Designing a small helical binder for an ester cyclase

The site on this ester cyclase from the Terrabacteria group posed a mixed chemical problem. Tryptophans and leucines offered greasy surface to cover, but they lay among arginines and glutamates, which are costly to strip of water without a polar partner. All structures and binding effects described here came from computational prediction, not from laboratory tests.

Target sequence: MPDTELERNKAVVRRMVDEVLNEGRLDAIDELYAPALAAGARRWIAPFRASFPDMHMDVVDLIAEGDKVVGRFTCSGTHLGEWLRDAPTGRRFEKVDEVYIFRLRAGRIIHAWGIEDTLGRLEQLGLR

Starting binder: MSAIEKARKKQEEFAEQAEKGLLDNFGIKVNGMEVYEDFKEVEKEVKDKNSEEFIELRDLIDELLRKYLLR

The two are predicted to dock like this:
């Protein structure tokens, strides 16, 4: 099977989901993100994993074009630590929708944009 | 400059950049988390959480959460 740039870029995003988000391998951030973004990515991801240690992201769709990968994901987890200012509820959220658009260069993420159904997550946790 | 004043300055710089459209969506998340994390360190060390300057900072951070991080 040919190894195209589009397939390589999708594989990078899939590794980020599997290794960083689902398995908690935060050191993989340095492999998958450009150096300029790595600290920021860690700053967003590590606290979320601390608050939702069993978080799991499912990849629903990956679409690559040019230097971009669009991912549609669902996220589930249990609220076991303080998230921002909300004390842990012990409740689960299931299949909260997320969409991200990543840009990649030389096999590394150099930019991201995304939307998450934060209201839906808060409602499931009983925080809304 | 006190720890509270430093944290407030970071919040003000972040808010200005966000309002001027100088940060994209990811930049808002990352820089906003940095401001929030700095506040959490200040909160851990501050003895008098009833001072006006601390309460004002806390209220600004609550707005940051609502407006930028919990959207």
């Amino acid at each position: 099977m040919p190894d195209t740039e589009l397939e390589r870029n999708k594989a990078v995003v899939r590794r980020m989901v599997d290794e960083v988000l689902n398995e908690g391998r935060l050191d993989a951030i340095d492999e998958l993100y450009a150096p300029a973004l790595a600290a920021g990515a860690r700053r967003w991801i590590a606290p979320f994993r601390a608050s939702f240690p069993d978080m799991h992201m499912d990849v629903v769709d990956l679409i690559a074009e040019g230097d971009k990968v669009v991912g549609r994901f669902t996220c589930s987890g249990t609220h076991l630590g303080e998230w921002l200012r909300d004390a842990p509820t012990g409740r689960r959220f299931e299949k909260v929708d997320e969409v991200y658009i990543f840009r990649l260069r030389a096999g590394r993420i150099i930019h991201a944009w995304g939307i998450e159904d934060t209201l839906g997550r808060l409602e499931q946790l009983g925080l809304r | 400059m006190s720890a509270i004043e430093k944290a407030r300055k970071k919040q003000e710089e972040f808010a200005e950049q966000a309002e001027k459209g100088l940060l994209d969506n990811f930049g808002i998340k990352v820089n906003g988390m940095e401001v929030y994390e700095d506040f959490k360190e200040v909160e851990k060390e501050v003895k008098d959480k009833n001072s006006e300057e601390f309460i004002e900072l806390r209220d600004l951070i609550d707005e940051l959460l609502r407006k930028y991080l919990l959207r």

The binder lay against the site mainly through its second helix, helped by its third. Each variant was made from the best design so far, called the baseline, and compared with it. Mutations always refer to the binder.

The first variant combined V30S and L65I. V30 had rested on target G40, and L65 on target L84 and R85. Modelling suggested better binding, and both mutations entered the baseline. The new side chains kept those contacts, while position 30 added a backbone hydrogen bond to target R43. A small polar residue may have suited this close approach, although neither mutation was tested alone.

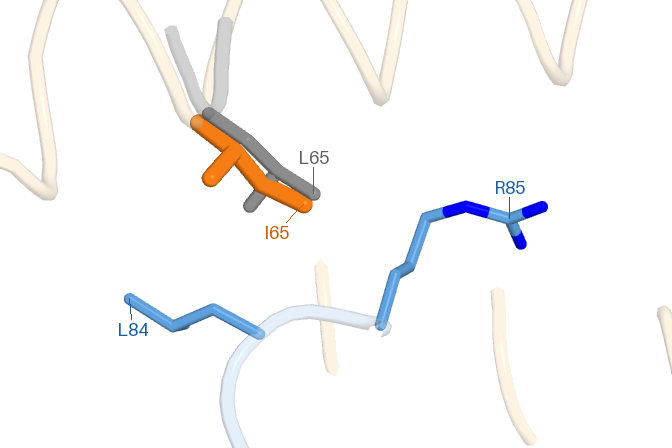
L65I beside target L84 and R85, with the old side chain gray, the new one orange and target residues blue. Throughout, dashed lines are the polar contacts of just the one model drawn; the text follows the consensus of the predictions, so the two can differ.

Next came M33I, L69P and R71E. M33 had covered target R43, W44, P47 and W83, L69 had leaned on target W44 and L84, and R71 had grazed target E116 and T118. Of the two designs, the baseline was predicted to bind far better. The variant found no reliable placement. Proline could have broken the third helix, and branched isoleucine may have lacked methionine's reach.

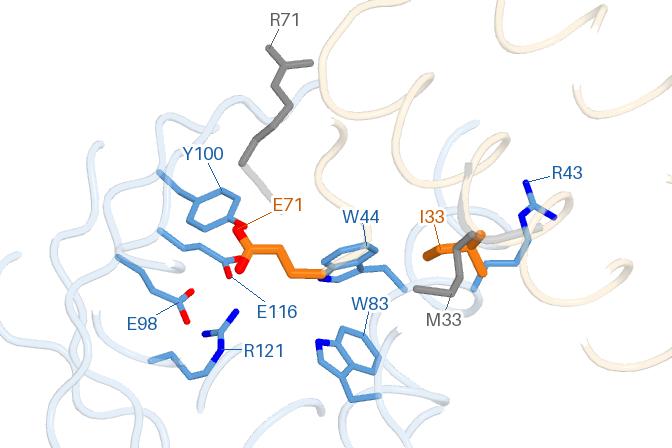
Overlay of M33I and R71E, with target residues including R43, W44, W83 and E116.

K29F was paired with D62Q. K29 had lain against target W44, hydrogen-bonded to Y100 and formed a salt bridge with E116, while D62 had paired with target R85. The binder bearing both was expected to engage far less tightly, and could not be positioned with confidence. Removing charges that complemented the target was a plausible cause.

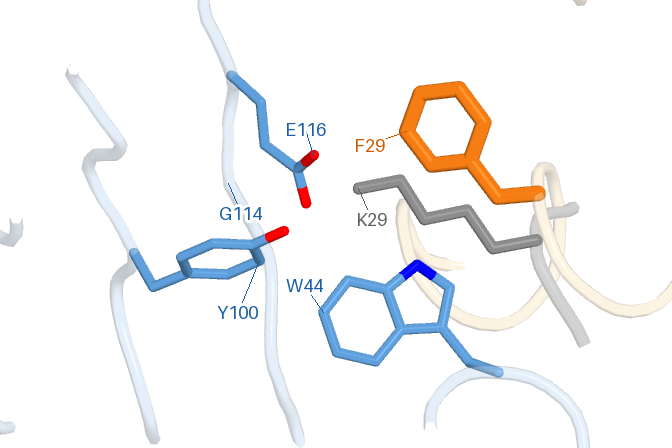
K29F with target W44, Y100, G114 and E116.

E45A changed a second-helix residue with no steady target contact. The calculation suggested far poorer binding. The binder adopted a different pose, with A45 against target E65, and the original contacts offered no explanation.

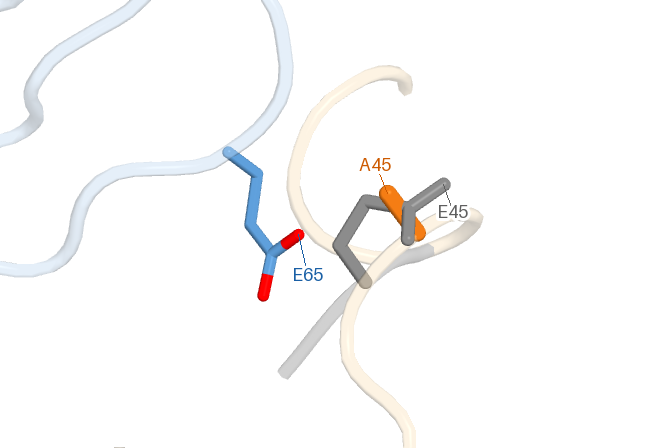
Overlay of E45A with target E65.

M33L and Y36W altered the methionine centred on target W44 and a tyrosine that had lain on target L84 and R85, hydrogen-bonding to E82 and the R85 backbone. The better predicted binder was the baseline. L33 retained only target P47, and W36 kept the packing without the hydrogen bonds. Leucine's shorter reach, the missing hydroxyl, or both probably mattered.

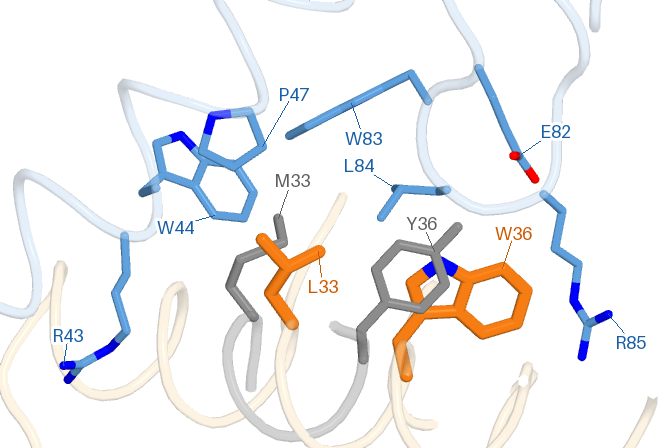
M33L and Y36W among target R43, W44, P47, E82, W83, L84 and R85.

E34D and R58Q replaced a glutamate resting on target R43 and an arginine lying against target R85 despite their like charges. This binder was modelled as engaging less tightly. D34 gained a salt bridge to target R43, but Q58 hardly reached R85, and binder F26 and S30 each lost a contact. Tidier charge pairing apparently did not repay the lost packing.

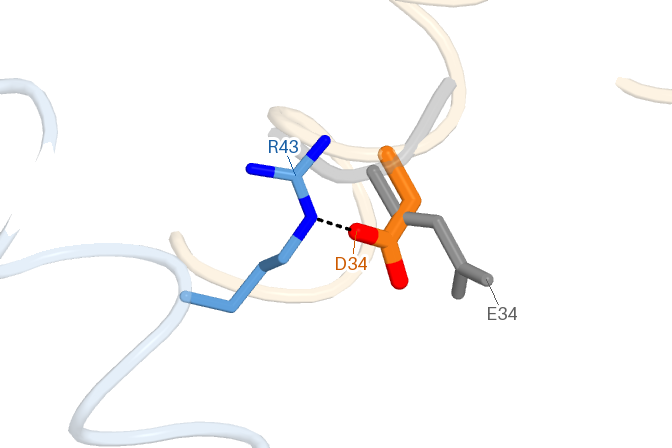
E34D beside target R43.

E37L replaced a glutamate that only brushed target P47. Modelling pointed to better binding, and the mutation was carried forward. The leucine settled against that proline, while binder K29 traded its salt bridge with target E116 for a hydrogen bond to the G114 backbone. A nonpolar side chain plausibly made a better neighbour for the proline ring.

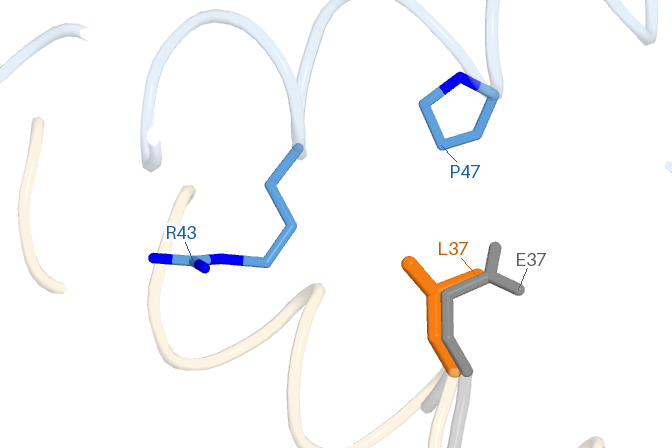
E37L with target R43 and P47.

N31D and E52K followed. N31 had skimmed target R43, and E52 had no lasting contact. Neither variant nor baseline was predicted to bind appreciably better, so the baseline stayed. D31 formed no salt bridge and K52 found no partner, consistent with both being peripheral.

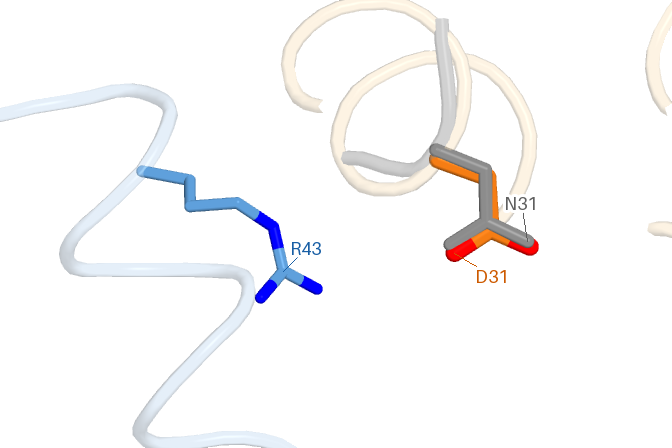
N31D near target R43.

S30R, R58E and L70P changed residues that had sat on target G40, on R85, and on L84 and T118, respectively. The resulting binder was expected to hold far less tightly. Its pose shifted, with E58 pairing with target R128 instead of R85, and binder N25 and K29 losing their bonds to the target G114 backbone. Arginine may have been too bulky opposite G40, though the other mutations could have contributed.

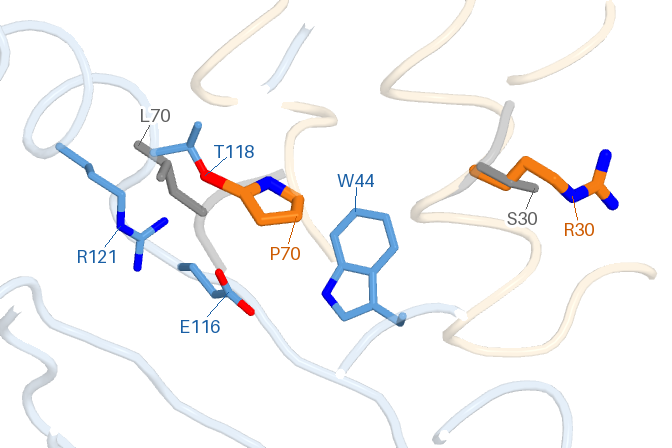
Overlay of L70P and S30R with target W44, E116, T118 and R121.

Y36K, K40A and R58E all faced one target loop, where Y36 had covered L84 and R85, K40 had paired with E82, and R58 had touched R85. The prediction was for far poorer binding, with no dependable pose. Losing the aromatic ring and the salt bridge together may have released that loop.

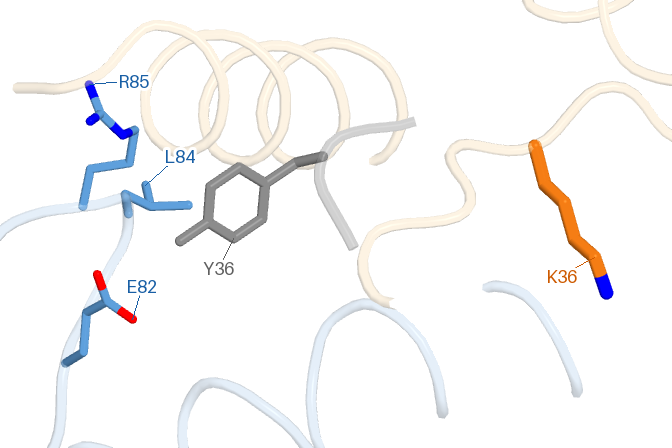
Overlay of Y36K with target E82, L84 and R85.

E41K reversed a second-helix charge that made no steady target contact. The baseline was by far the better predicted binder. K41 also found no partner, and binder K29 swapped back from target G114 to E116. These small changes did not explain so large a drop.

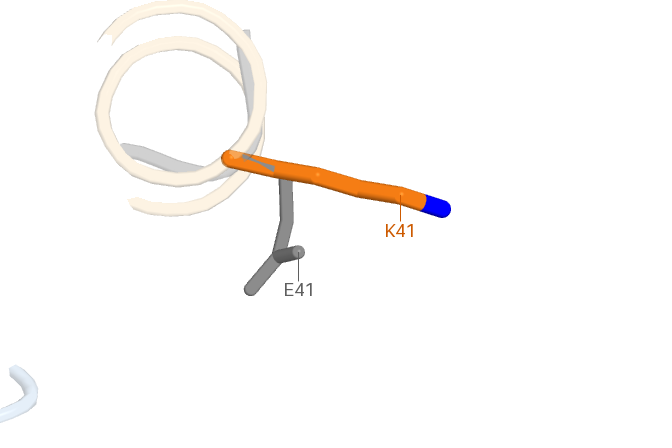
Overlay of E41K, with no target residue close enough to draw.

Another variant joined Q11Y, N31D and R71Q. Q11 had been away from the interface, while N31 and R71 had lightly touched target R43 and T118, respectively. It was predicted to engage more tightly and became the baseline. The new residues made glancing contacts at most, binder F26 gained target A112, and binder L37 left target P47. The cause was unclear, although N31D had brought no evident gain when paired with E52K.

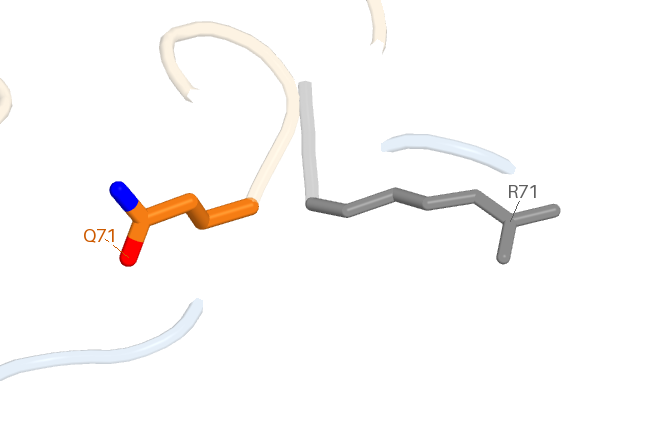
R71Q, with no target residue in drawing range.

E52K was then tried alone, at a third-helix position out of contact with the target. Modelling suggested essentially unchanged binding, and it was not kept. The lysine also made no steady contact, so charge here seemed unimportant.

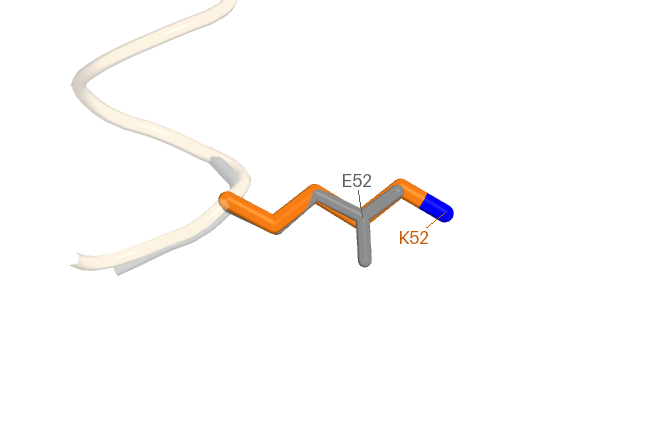
E52K, with no target residue near enough to show.

S2T, E45A and E52K changed residues that all lacked steady target contacts. Neither design emerged as the better predicted binder, and the baseline stood. The replacements likewise stayed clear of the target. The earlier penalty for E45A thus seemed to depend on the surrounding sequence or on the pose predicted then.

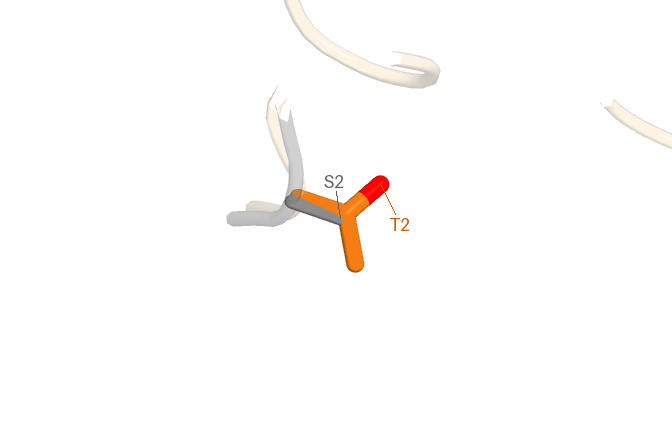
S2T, with no target residue close enough to draw.

Q17A and G27A altered noncontacting positions in the first and second helices. This binder was expected to engage about as tightly as the baseline, which was retained. Neither alanine gained a contact, and any helix stabilization went unrewarded.

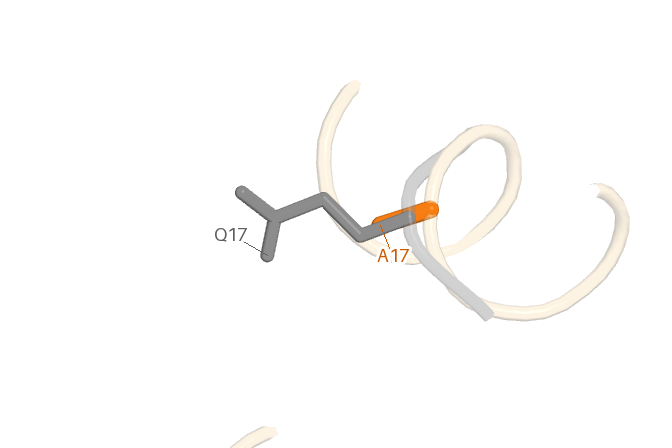
Q17A, with no target residue in drawing range.

F26L, S30E and L69N came together. F26 had nestled among target L37, G40, A41 and A112, S30 had touched target G40 and hydrogen-bonded to R43, and L69 had covered target W44 and L84. The calculation indicated far poorer binding. The pose moved, L26 and E30 lost steady contact, and N69 bonded to the target G114 backbone. Lost hydrophobic packing and crowding opposite G40 were both plausible reasons.

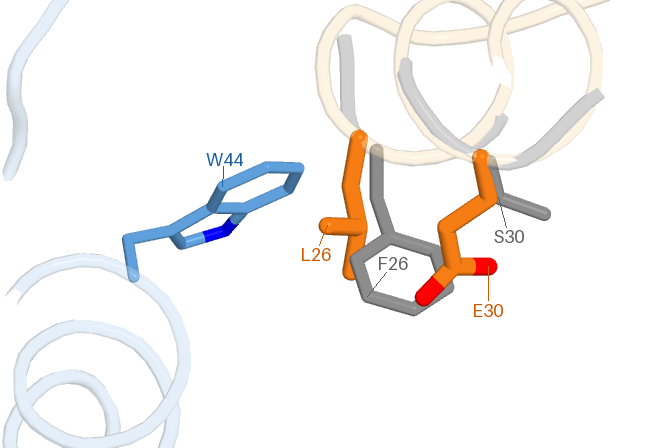
Overlay of F26L and S30E with target W44.

L22K, L37N and E52K changed two noncontacting residues and binder L37, which by then only grazed target R43. The baseline was the better predicted binder and was kept. Contacts at these positions scarcely changed, leaving the drop unexplained. Since E52K alone had been neutral, suspicion fell on losing one or both leucines.

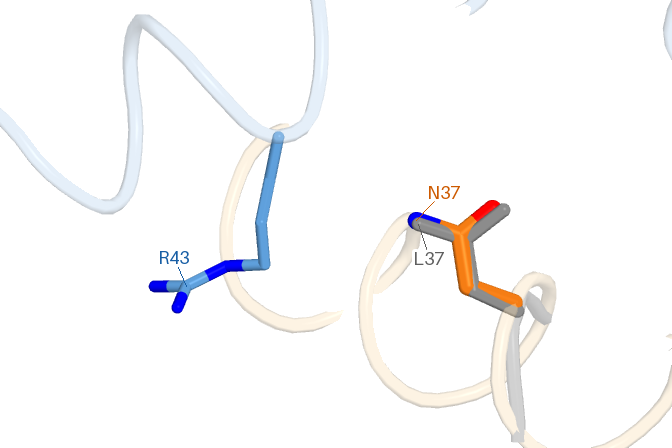
L37N near target R43.

The best design overall carried Q11Y, V30S, N31D, E37L, L65I and R71Q. It had a confidently modelled interface and was predicted to bind far better than the starting design.

Final binder: MSAIEKARKKYEEFAEQAEKGLLDNFGIKSDGMEVYLDFKEVEKEVKDKNSEEFIELRDLIDELIRKYLLQ

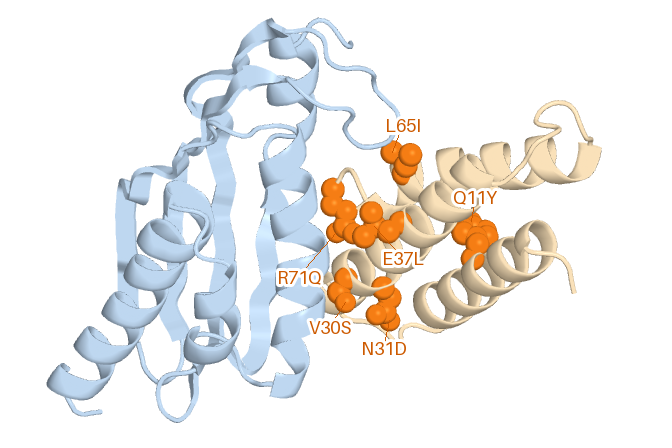
The final complex, with the target pale blue, the binder pale orange and side chains that differ from the start as orange spheres.

For this target, the predictions favored a second helix with aromatic F26 against the target's small residues G40, A41 and A112, a small serine at 30 opposite target G40 and R43, and long, flexible M33 across target R43, W44 and W83. Binder N25 and K29 supplied hydrogen bonds to the target's G114 backbone and Y100, respectively. Binder Y36 and hydrophobic I65, L69 and L70 surrounded target L84, while binder K40 and D62 complemented target E82 and R85. Leucine was preferred to glutamate at binder position 37.

The predictions disfavored variants with large charged residues at 30, prolines near the binder's C-terminus, lysine at 41, or replacements for F26, K29, M33, Y36 or R58. Most of that evidence came from combined mutations, so it implicated positions without proving individual blame. Overall, the models favored preserving close packing and its bordering polar contacts over simply adding salt bridges.